# Swapping side chains on an antibody against a Salinicoccus Ig-like domain

The surface this antibody covered was a patch of beta strands with acidic loops around it. The strands offered hydrophobic side chains to lean on, while glutamates and aspartates lined the edges. The target was a bacterial Ig-like domain-containing protein from Salinicoccus, possibly just one domain of it, and the binder was an Fv made of VH and VL chains.

Target sequence: MMLISGCGGQKDTVILSEPVPYQSLPAHAEGIFMALEEDIFYGTPEKMHVTLLNDSREVYHYGAYYQLEYKKDGMWHIVPYRENIFAKYPDFKNTGKLLEPNEGIEQNYLPEDLDLKLAPGNYRLVKTFIHSSDDYTVSVAVPFTIR

Starting binder: VH: DVQLQESGPSLVKPSQTLSLTCSVTGDSNGNRSLSWIRKFPGNRLEYMGFVDREGKPYYNPSLKSRISITRDTSKNQYYLDLNSVTTEDTATYYCANRYLSYWGQGTLVTVSA VL: DIVLTQSPATLSVTPGNSVSLSCRASQSVGKRLHWYQQKSHESPRLLIKYRSNLNSGIPSRFSGSGSGTDFTLSINSVETEDFGMYFCQQSKTDNWTFGGGTKLEIK

The predicted pose of the binder on its target:
């Protein structure tokens, strides 16, 4: 787990120093689709309402875990969670639930419960699904702005 | 491959109950949310309601006194019952997944004396 | 209930030209506006979900735009296979509703 970058300041979002390896992630991949209800937030979002759809013939694992990424100098970087978050929320992981073919689910994400402080800027919400055979993963992303 | 197929009578007399079955094949889980939709002559679509994964139904208020949507998870079948039909209930009836991204073929039901 | 009003009711177009179909909601539906195509003797086919997201397998000449109460389905360079009925549908409230449809026909 990449926990912290050199970004540091109270006015800036804390990010990992290395850009993520996949700079282009669409909202739809392998039949998995994610929609985020709001495109613009004012300050750290109180609630991010998400719809997840599986329009494939495959079964995928998913869970409560989501990843936020911040755009710095044209590149996406992970916004890390503090280590205590995973102890406080043991179900905050990419497994535990199944998304069946032609089904959908709604989730609400609450960044403040994860002790996140997010500065104004461009972000994307990333969600990762694990194929039921455990052979591959699918990640989708939806951009949003904090003003 | 998940397949949805509607079945039931093509002709129903007024005042009778219209009963349709949606059979789901190619699916390992009988605990789906499933919707019923109908299309009237003249191309008007009406969302009739759905049954959720727990078996709890939700109905279009215009139909609430006459409609029942149920399921049998052991057979992977979903049922639509519409009571006290009139000629105005003549329509093509579809089942679909909860989010309407996958539809059955539809079945025409004519209500006529 | 949220009423969706589609206009025009019928749109005649020569293949190769582009068209736009309108859907207006009686109150805001946010992004929860979806578009369907239905050709004769076929089931409805989801084209666009959540305002602007192309469903898998749908040609890129289809696109969606708009927000809140005013939504547009655009078809760039209409092909003969595109003729048929087009419906918008909202999923903002529990009682989902459809628009009255636009018939796209050859001019």
């Amino acid at each position: 787990m990449m926990l912290i970058s050199g970004c540091g300041g109270q006015k800036d979002t804390v990010i990992l120093s290395e850009p993520v390896p996949y700079q282009s992630l669409p909202a739809h991949a392998e039949g998995i689709f994610m929609a985020l209800e709001e495109d613009i937030f004012y300050g750290t979002p109180e609630k991010m309402h998400v719809t997840l759809l599986n329009d494939s013939r495959e079964v995928y694992h998913y869970g409560a875990y989501y990843q936020l990424e911040y755009k710095k100098d044209g590149m996406w970087h992970i916004v890390p969670y503090r280590e205590n978050i995973f102890a406080k929320y043991p179900d905050f992981k990419n497994t535990g639930k199944l998304l069946e073919p032609n089904e959908g689910i709604e989730q609400n994400y609450l960044p403040e419960d994860l002790d996140l402080k997010l500065a104004p800027g461009n972000y994307r919400l990333v969600k990762t699904f694990i194929h039921s055979s455990d052979d591959y993963t699918v990640s989708v992303a939806v951009p949003f702005t904090i003003r | 491959d998940v397949q949805l197929q509607e079945s039931g009578p093509s002709l129903v007399k007024p005042s009778q109950t219209l009963s349709l079955t949606c059979s789901v094949t190619g699916d390992s889980n009988g605990n789906r949310s499933l919707s019923w939709i109908r299309k009237f002559p003249g191309n008007r679509l009406e969302y009739m309601g759905f049954v959720d994964r727990e078996g709890k139904p939700y109905y279009n208020p215009s139909l609430k006194s006459r409609i029942s949507i149920t399921r049998d998870t052991s057979k992977n079948q979903y049922y639509l019952d519409l009571n006290s039909v009139t000629t105005e209930d003549t329509a093509t009836y579809y089942c679909a997944n909860r989010y309407l991204s996958y539809w059955g073929q539809g079945t025409l039901v004519t209500v006529s004396a | 209930d949220i009423v969706l009003t589609q206009s025009p009711a019928t749109l005649s177009v020569t293949p190769g030209n582009s068209v736009s179909l309108s859907c207006r909601a009686s109150q805001s539906v946010g992004k929860r506006l979806h578009w369907y195509q239905q050709k004769s003797h076929e089931s409805p086919r989801l084209l666009i979900k959540y305002r602007s997201n192309l469903n898998s397998g749908i040609p890129s000449r289809f696109s969606g735009s708009g927000s809140g109460t005013d939504f547009t389905l655009s078809i760039n360079s209409v092909e003969t296979e595109d003729f048929g009925m087009y419906f918008c549908q909202q999923s903002k409230t529990d009682n989902w509703t459809f628009g009255g449809g636009t018939k796209l026909e050859i001019k």

Every structure and binding outcome here was predicted by computer, and none was measured. Residues are numbered sequentially along each chain, not by an antibody scheme. Binder residues carry a VH or VL label, and the rest belong to the target.

At the start, VL lay over Phe33, Ala35 and Thr51 and formed salt bridges to Glu37, Asp39, Asp55 and Glu106. VH covered Leu53 and the stretch from Glu100 to Glu106. Each mutant carried one swap and was compared with the parent sequence, meaning the best design up to that point.

## Glutamine in place of VH Ser33

VH Ser33, in CDR-H1, only grazed Glu103. With glutamine there, the binder likely ranked above the parent sequence in predicted binding, and the swap was kept.

The longer side chain brushed both Glu103 and Gly104, while VH Tyr102 lost its contact with Asn102. Glutamine may have filled the space better, but such light contacts did not clearly explain the gain.

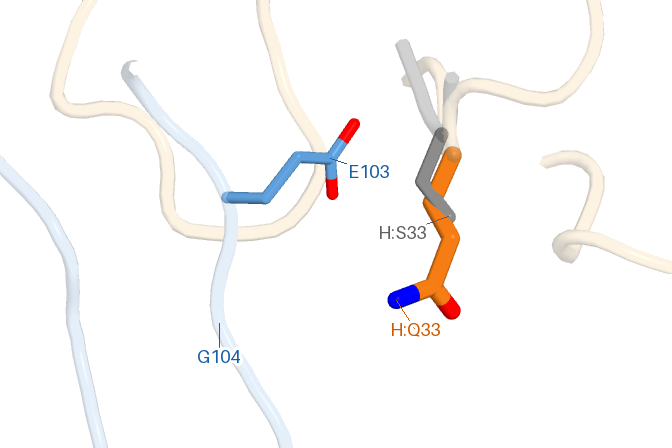
Glutamine (orange) in place of VH Ser33 (gray), with target residues Glu103 and Gly104 in blue. Dashes in these pictures mark polar contacts in a single prediction; the discussion ignores those that don't recur across predictions.

## Histidine in place of VH Tyr99

VH Tyr99, in CDR-H3, rested against Thr51, Leu53 and Gly104 and hydrogen-bonded to Glu106. For the histidine mutant, the interface was predicted to bind about the same, so the parent stayed.

Histidine still lay against Leu53, but otherwise turned to Glu103 and Asp55, hydrogen-bonding to the latter. VH Arg32 lost its salt bridge to Glu103, and VH Arg53 came to rest against that residue. A smaller polar ring apparently found enough new partners to break even.

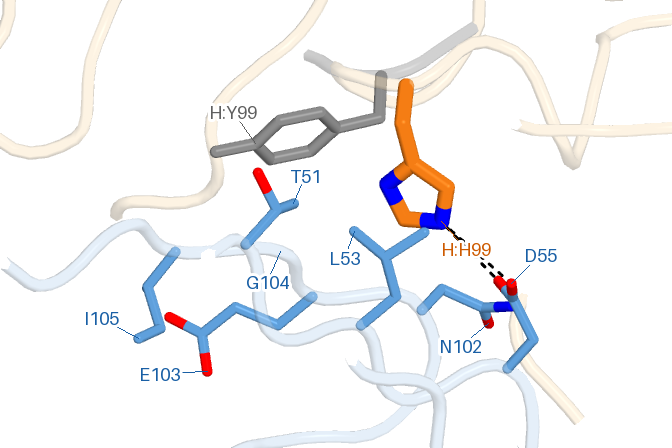
Histidine in place of VH Tyr99, with target residues including Thr51, Leu53, Asp55, Glu103 and Gly104.

## Leucine in place of VL Tyr50

VL Tyr50, in CDR-L2, covered Phe33, Ala35 and Thr51. In the leucine mutant, the modelled bond with the target was far weaker than in the parent sequence, and the swap was dropped.

No reliable binding pose emerged, so there were no new contacts to read. Leucine is hydrophobic, but its branched shape probably could not replace a broad, flat ring across these strands.

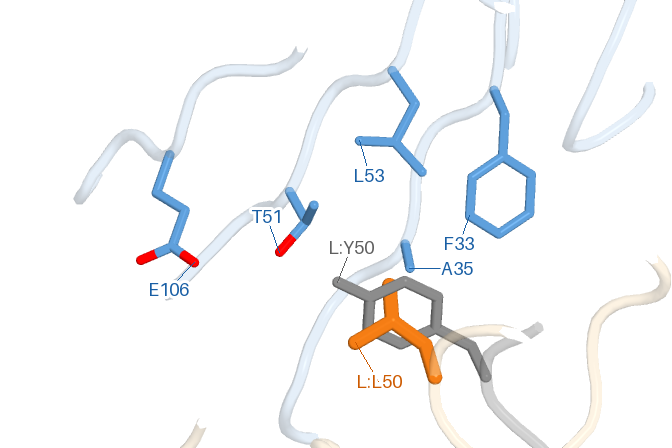
Leucine in place of VL Tyr50, with target residues including Phe33, Ala35 and Thr51.

## Histidine in place of VL Tyr50

This swap put a different ring where the tyrosine met Phe33, Ala35 and Thr51. Afterward, the binder was expected to hold the target much more loosely than the parent did, and tyrosine stayed.

Again the binder could not be placed with confidence. Histidine is smaller and more polar than tyrosine, so taken with leucine, the result suggested that this spot needed a large aromatic surface.

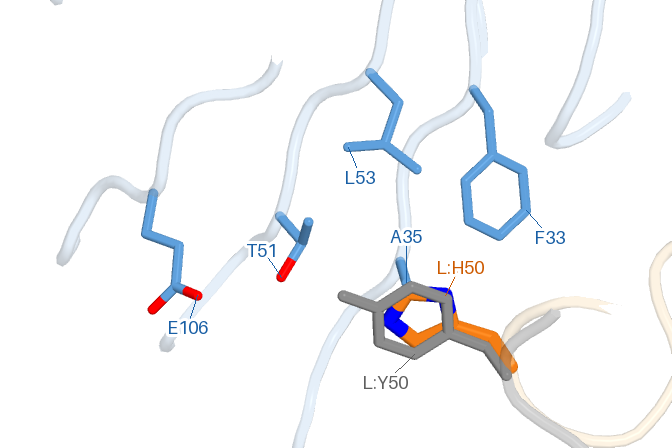
Histidine in place of VL Tyr50, with target residues including Phe33, Ala35 and Thr51.

## Serine in place of VH Tyr99

VH Tyr99 offered its ring to Thr51, Leu53 and Gly104, and a hydrogen bond to Glu106. With serine, the binder appeared in the prediction to bind far less tightly, and the mutant was discarded.

The complex had no dependable arrangement. Serine retains a hydroxyl, but on so short a side chain it presumably could neither reach Glu106 nor cover Leu53, as histidine still had.

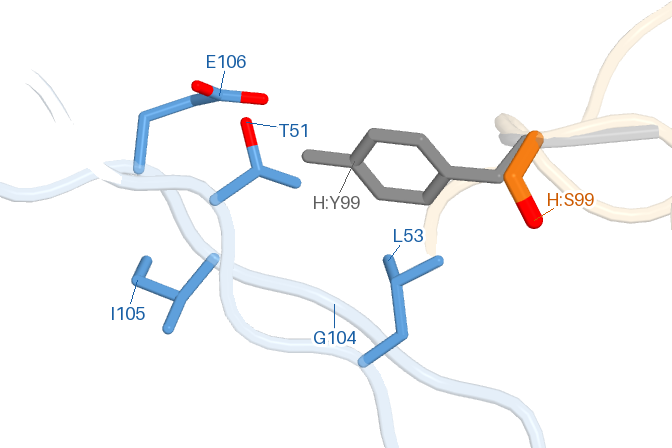
Serine in place of VH Tyr99, overlaid on the parent's pose, with target residues including Thr51, Leu53, Gly104 and Glu106.

## Threonine in place of VL Trp96

VL Trp96, in CDR-L3, had no persistent contact with the target. The threonine swap was predicted to leave the binder better able to bind, and this mutant became the parent sequence, carrying VH Gln33 with it.

Threonine made no lasting contact either, though VH Tyr102 regained its place against Asn102. The effect was probably indirect. This part of CDR-L3 usually sits where VH meets VL, and removing bulk may have let the loops settle differently.

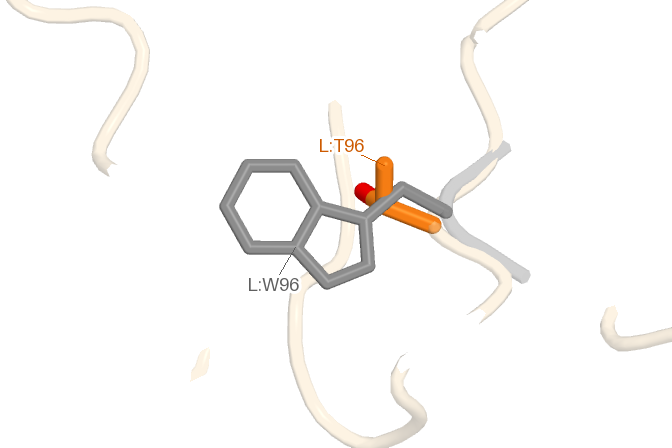
Threonine in place of VL Trp96, with no target residue near enough to be drawn.

## Arginine in place of VH Tyr99

In the new parent, VH Tyr99 touched Thr51, Leu53, Gly104, Ile105 and Glu106, still hydrogen-bonding to the last. With arginine, the binder ranked far below the parent sequence in predicted binding, and the swap was rejected.

No convincing pose was found. A positive charge might seem a natural match for Glu106, but the tyrosine and histidine results suggested that a compact, rigid ring suited this site better than a long, flexible chain.

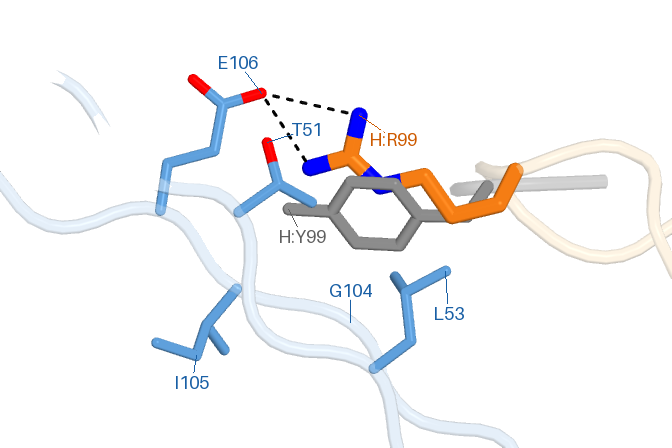
Arginine in place of VH Tyr99, with target residues Thr51, Leu53, Gly104, Ile105 and Glu106.

## Serine in place of VH Arg98

VH Arg98, in CDR-H3, made only glancing contact with Glu106. For the serine mutant, the computed interface bound worse, so arginine was retained.

Serine just brushed Gly104. Next door, VH Tyr99 lost its contact with Thr51 and its hydrogen bond to Glu106, and VH Arg32 no longer leaned on Glu103. The arginine may have helped position its neighbor while supplying positive charge near an acidic surface.

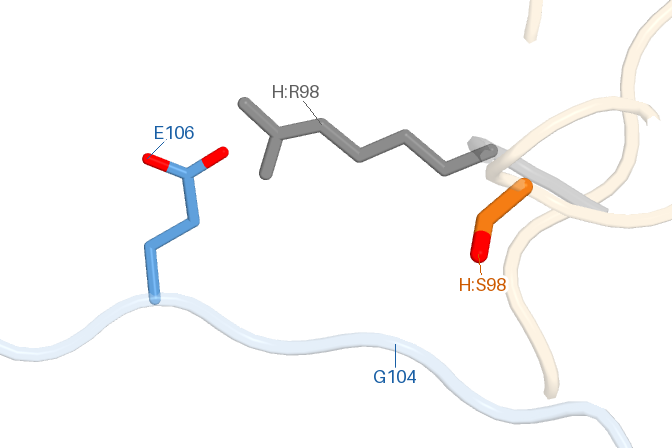
Serine in place of VH Arg98, with target residues Gly104 and Glu106.

## Leucine in place of VL Lys31

VL Lys31, in CDR-L1, formed a salt bridge with Asp39 and a hydrogen bond to the backbone of Leu36. In the leucine mutant, the predicted bond with the target was much stronger than in the parent, and it became the new parent sequence.

Leucine nestled against Leu36, Glu37 and Asp39, and its backbone hydrogen-bonded to that of Glu37. VL Lys92 gained contact with Glu37 and a salt bridge to Glu38, and VH Val2 met Asn102. Some VH contacts faded, including the hydrogen bond from VH Asn97 to the Asn102 backbone.

Exposed salt bridges often add little because water competes for both partners. A snug fit against this loop was probably worth more, especially as VL Arg51 still paired with Asp39.

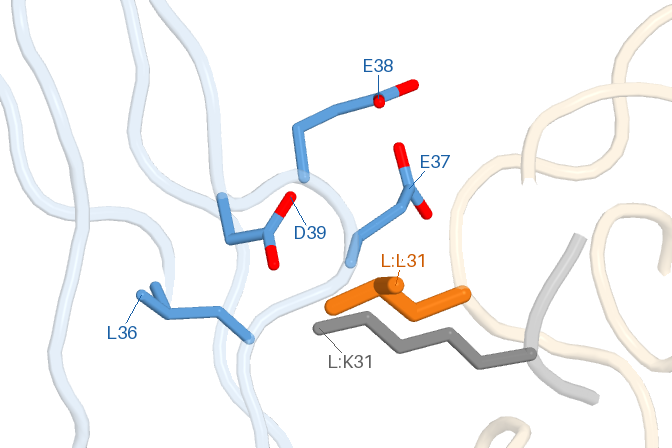
Leucine in place of VL Lys31, with target residues Leu36, Glu37, Glu38 and Asp39.

## Leucine in place of VL Tyr50, alongside VL Leu31

By now VL Tyr50 hydrogen-bonded to Thr51 as well as covering it, Phe33 and Ala35. After the leucine swap, the binder was modelled as holding on far more loosely than the parent sequence, which was kept.

As before, no trustworthy pose resulted. The improved fit at the nearby loop apparently could not make up for losing the ring and its hydroxyl.

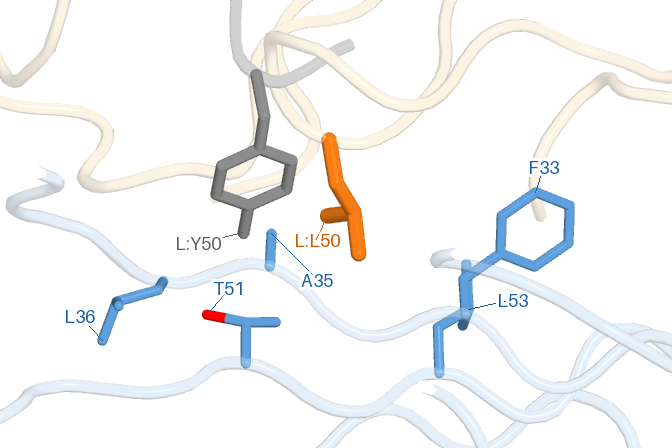
Leucine in place of VL Tyr50, with target residues including Phe33, Ala35, Leu36 and Thr51.

## Leucine in place of VH Gly30

VH Gly30, in CDR-H1, lightly touched Pro101. With leucine, the binder appeared to bind less tightly in the model, and glycine stayed.

Leucine only skimmed Asn102. VH Ser28 gained contact with Asn102 and a hydrogen bond to the Pro101 backbone, and VH Tyr102 gained one to Asp55. These additions did not explain the decline, though the loop may have relied on glycine's backbone freedom.

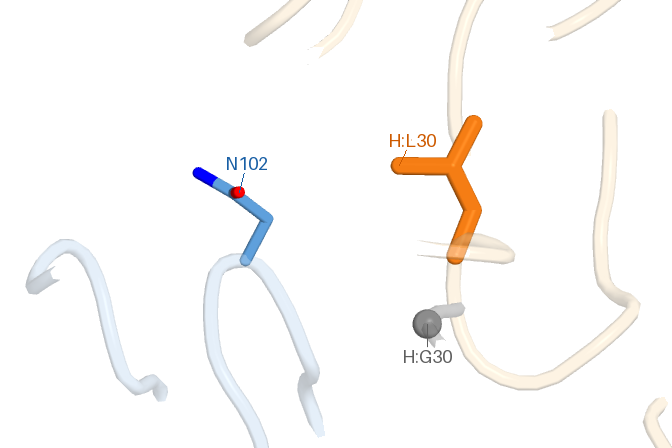
Leucine in place of VH Gly30, with the parent overlaid on the mutant's pose beside target residue Asn102.

## Leucine in place of VL Gly30

VL Gly30, in CDR-L1, sat at the fringe of Glu37 and Glu38. The leucine swap was predicted to leave the binder about as able to bind as before, and was not carried forward.

Leucine pressed against both glutamates, and VH made small contact gains at Asn102 and Glu106. However, VL Lys92 lost its salt bridge to Glu37, and VL Arg32 lost its hydrogen bond to Thr51. Gains and losses seemed to cancel.

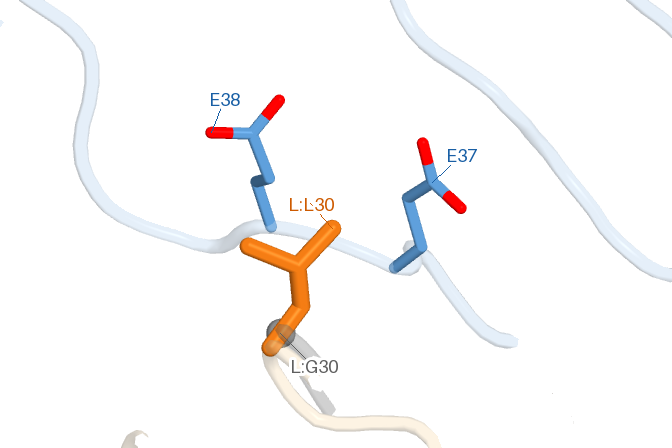
Leucine in place of VL Gly30, with target residues Glu37 and Glu38.

## Arginine in place of VL Lys49

VL Lys49, a framework residue, lay against Phe33 and no longer had its original salt bridge to Asp55. With arginine, the binder likely ranked alongside the parent sequence in predicted binding, so lysine remained.

Arginine kept the Phe33 contact and restored the salt bridge, while VH Arg32 gained a hydrogen bond to the Asn102 backbone. Either long, basic side chain seemed adequate, with the extra charge pair adding little.

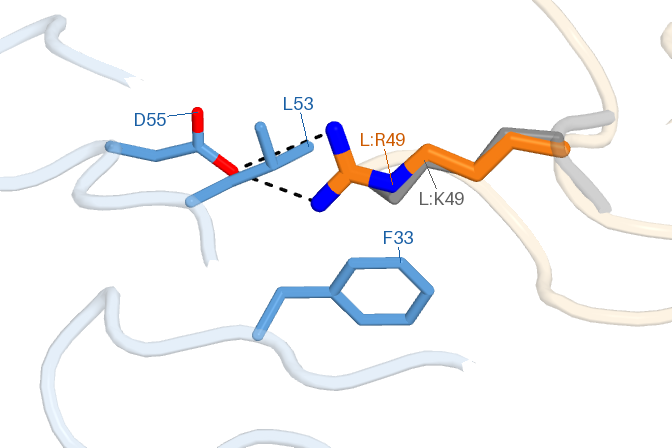
Arginine in place of VL Lys49, with target residues Phe33, Leu53 and Asp55.

## Serine in place of VL Arg32

VL Arg32, in CDR-L1, formed salt bridges with Glu37 and Glu106 and hydrogen bonds with His49 and Thr51. For the serine mutant, the interface was computed to bind far worse, and the swap was set aside.

Serine managed only a hydrogen bond to Glu106, and the binder shifted on the target. VH Arg53 moved from Glu103 to Glu100, and VH Tyr99 left Leu53 for Asn102. Arginine's reach and branched, charged tip had probably anchored the pose by linking the acidic loop to the strands.

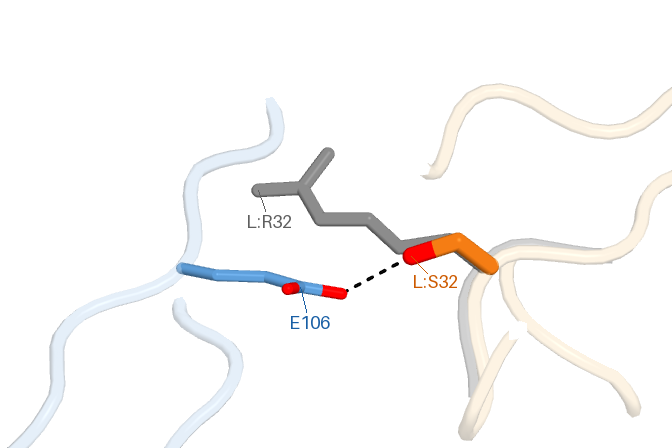
Serine in place of VL Arg32, with the parent overlaid on the mutant's pose beside target residue Glu106.

## Glycine in place of VH Asp27

VH Asp27, in CDR-H1, had started near the like-charged Glu100 but made no regular target contact in this parent. In the glycine mutant, the expected bond was about as strong as in the parent sequence, which stayed unchanged.

Glycine grazed Asn102. New hydrogen bonds ran from VH Ser28 to the Pro101 backbone and from VH Tyr102 to Asp55 and Asn102. They brought no clear benefit, suggesting that this edge of the interface mattered little.

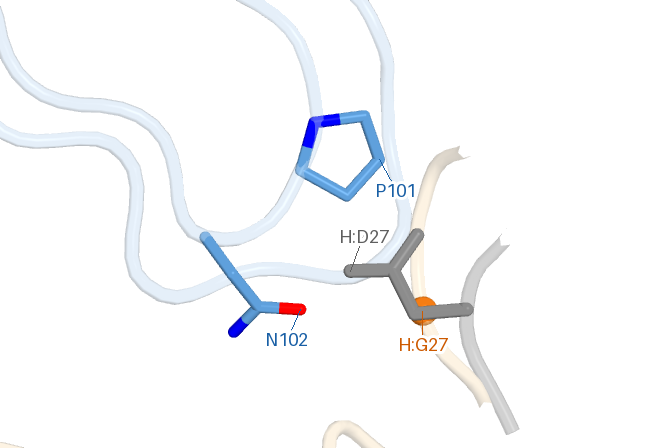
Glycine in place of VH Asp27, with target residues Pro101 and Asn102.

## What this target wants from a binder

The best design combined glutamine in place of VH Ser33, threonine in place of VL Trp96 and leucine in place of VL Lys31. It was predicted to bind far better than the starting antibody, with a confidently modelled interface.

Final binder: VH: DVQLQESGPSLVKPSQTLSLTCSVTGDSNGNRQLSWIRKFPGNRLEYMGFVDREGKPYYNPSLKSRISITRDTSKNQYYLDLNSVTTEDTATYYCANRYLSYWGQGTLVTVSA VL: DIVLTQSPATLSVTPGNSVSLSCRASQSVGLRLHWYQQKSHESPRLLIKYRSNLNSGIPSRFSGSGSGTDFTLSINSVETEDFGMYFCQQSKTDNTTFGGGTKLEIK

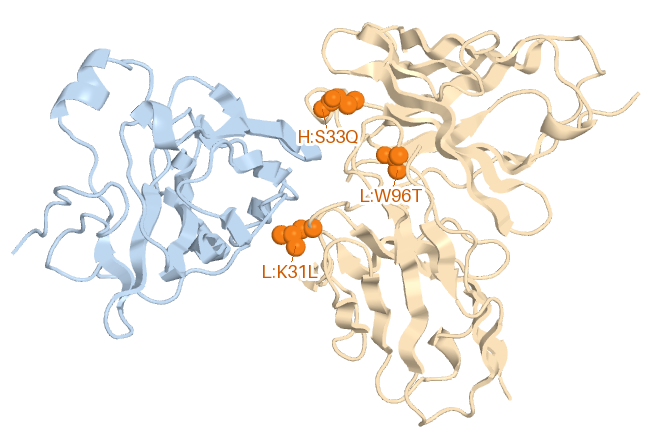
The final complex, with the target in pale blue, the binder in pale orange and side chains that differ from the start as orange spheres.

The predictions favored rings over the strands: tyrosine at VL 50 against Phe33, Ala35 and Thr51, and tyrosine or histidine at VH 99 against Leu53. They favored arginine at VL 32, spanning Glu37 and Glu106, and leucine at VL 31, fitted against the Leu36 to Asp39 loop. Glutamine at VH 33 and the smaller threonine at VL 96 helped for less obvious reasons.

Basic residues met the acidic rim, with VL Arg51 at Asp39, VL Lys92 at Glu37 and Glu38, and VH Arg53 at Glu103, though none of these was tested by a swap. Lysine and arginine served equally at VL 49.

The predictions argued against leucine or histidine at VL 50, serine or arginine at VH 99, shortening VL Arg32 or VH Arg98 to serine, and leucine at VH 30. Even on this acidic target, they favored positive charge only where the side chain also fitted the surface.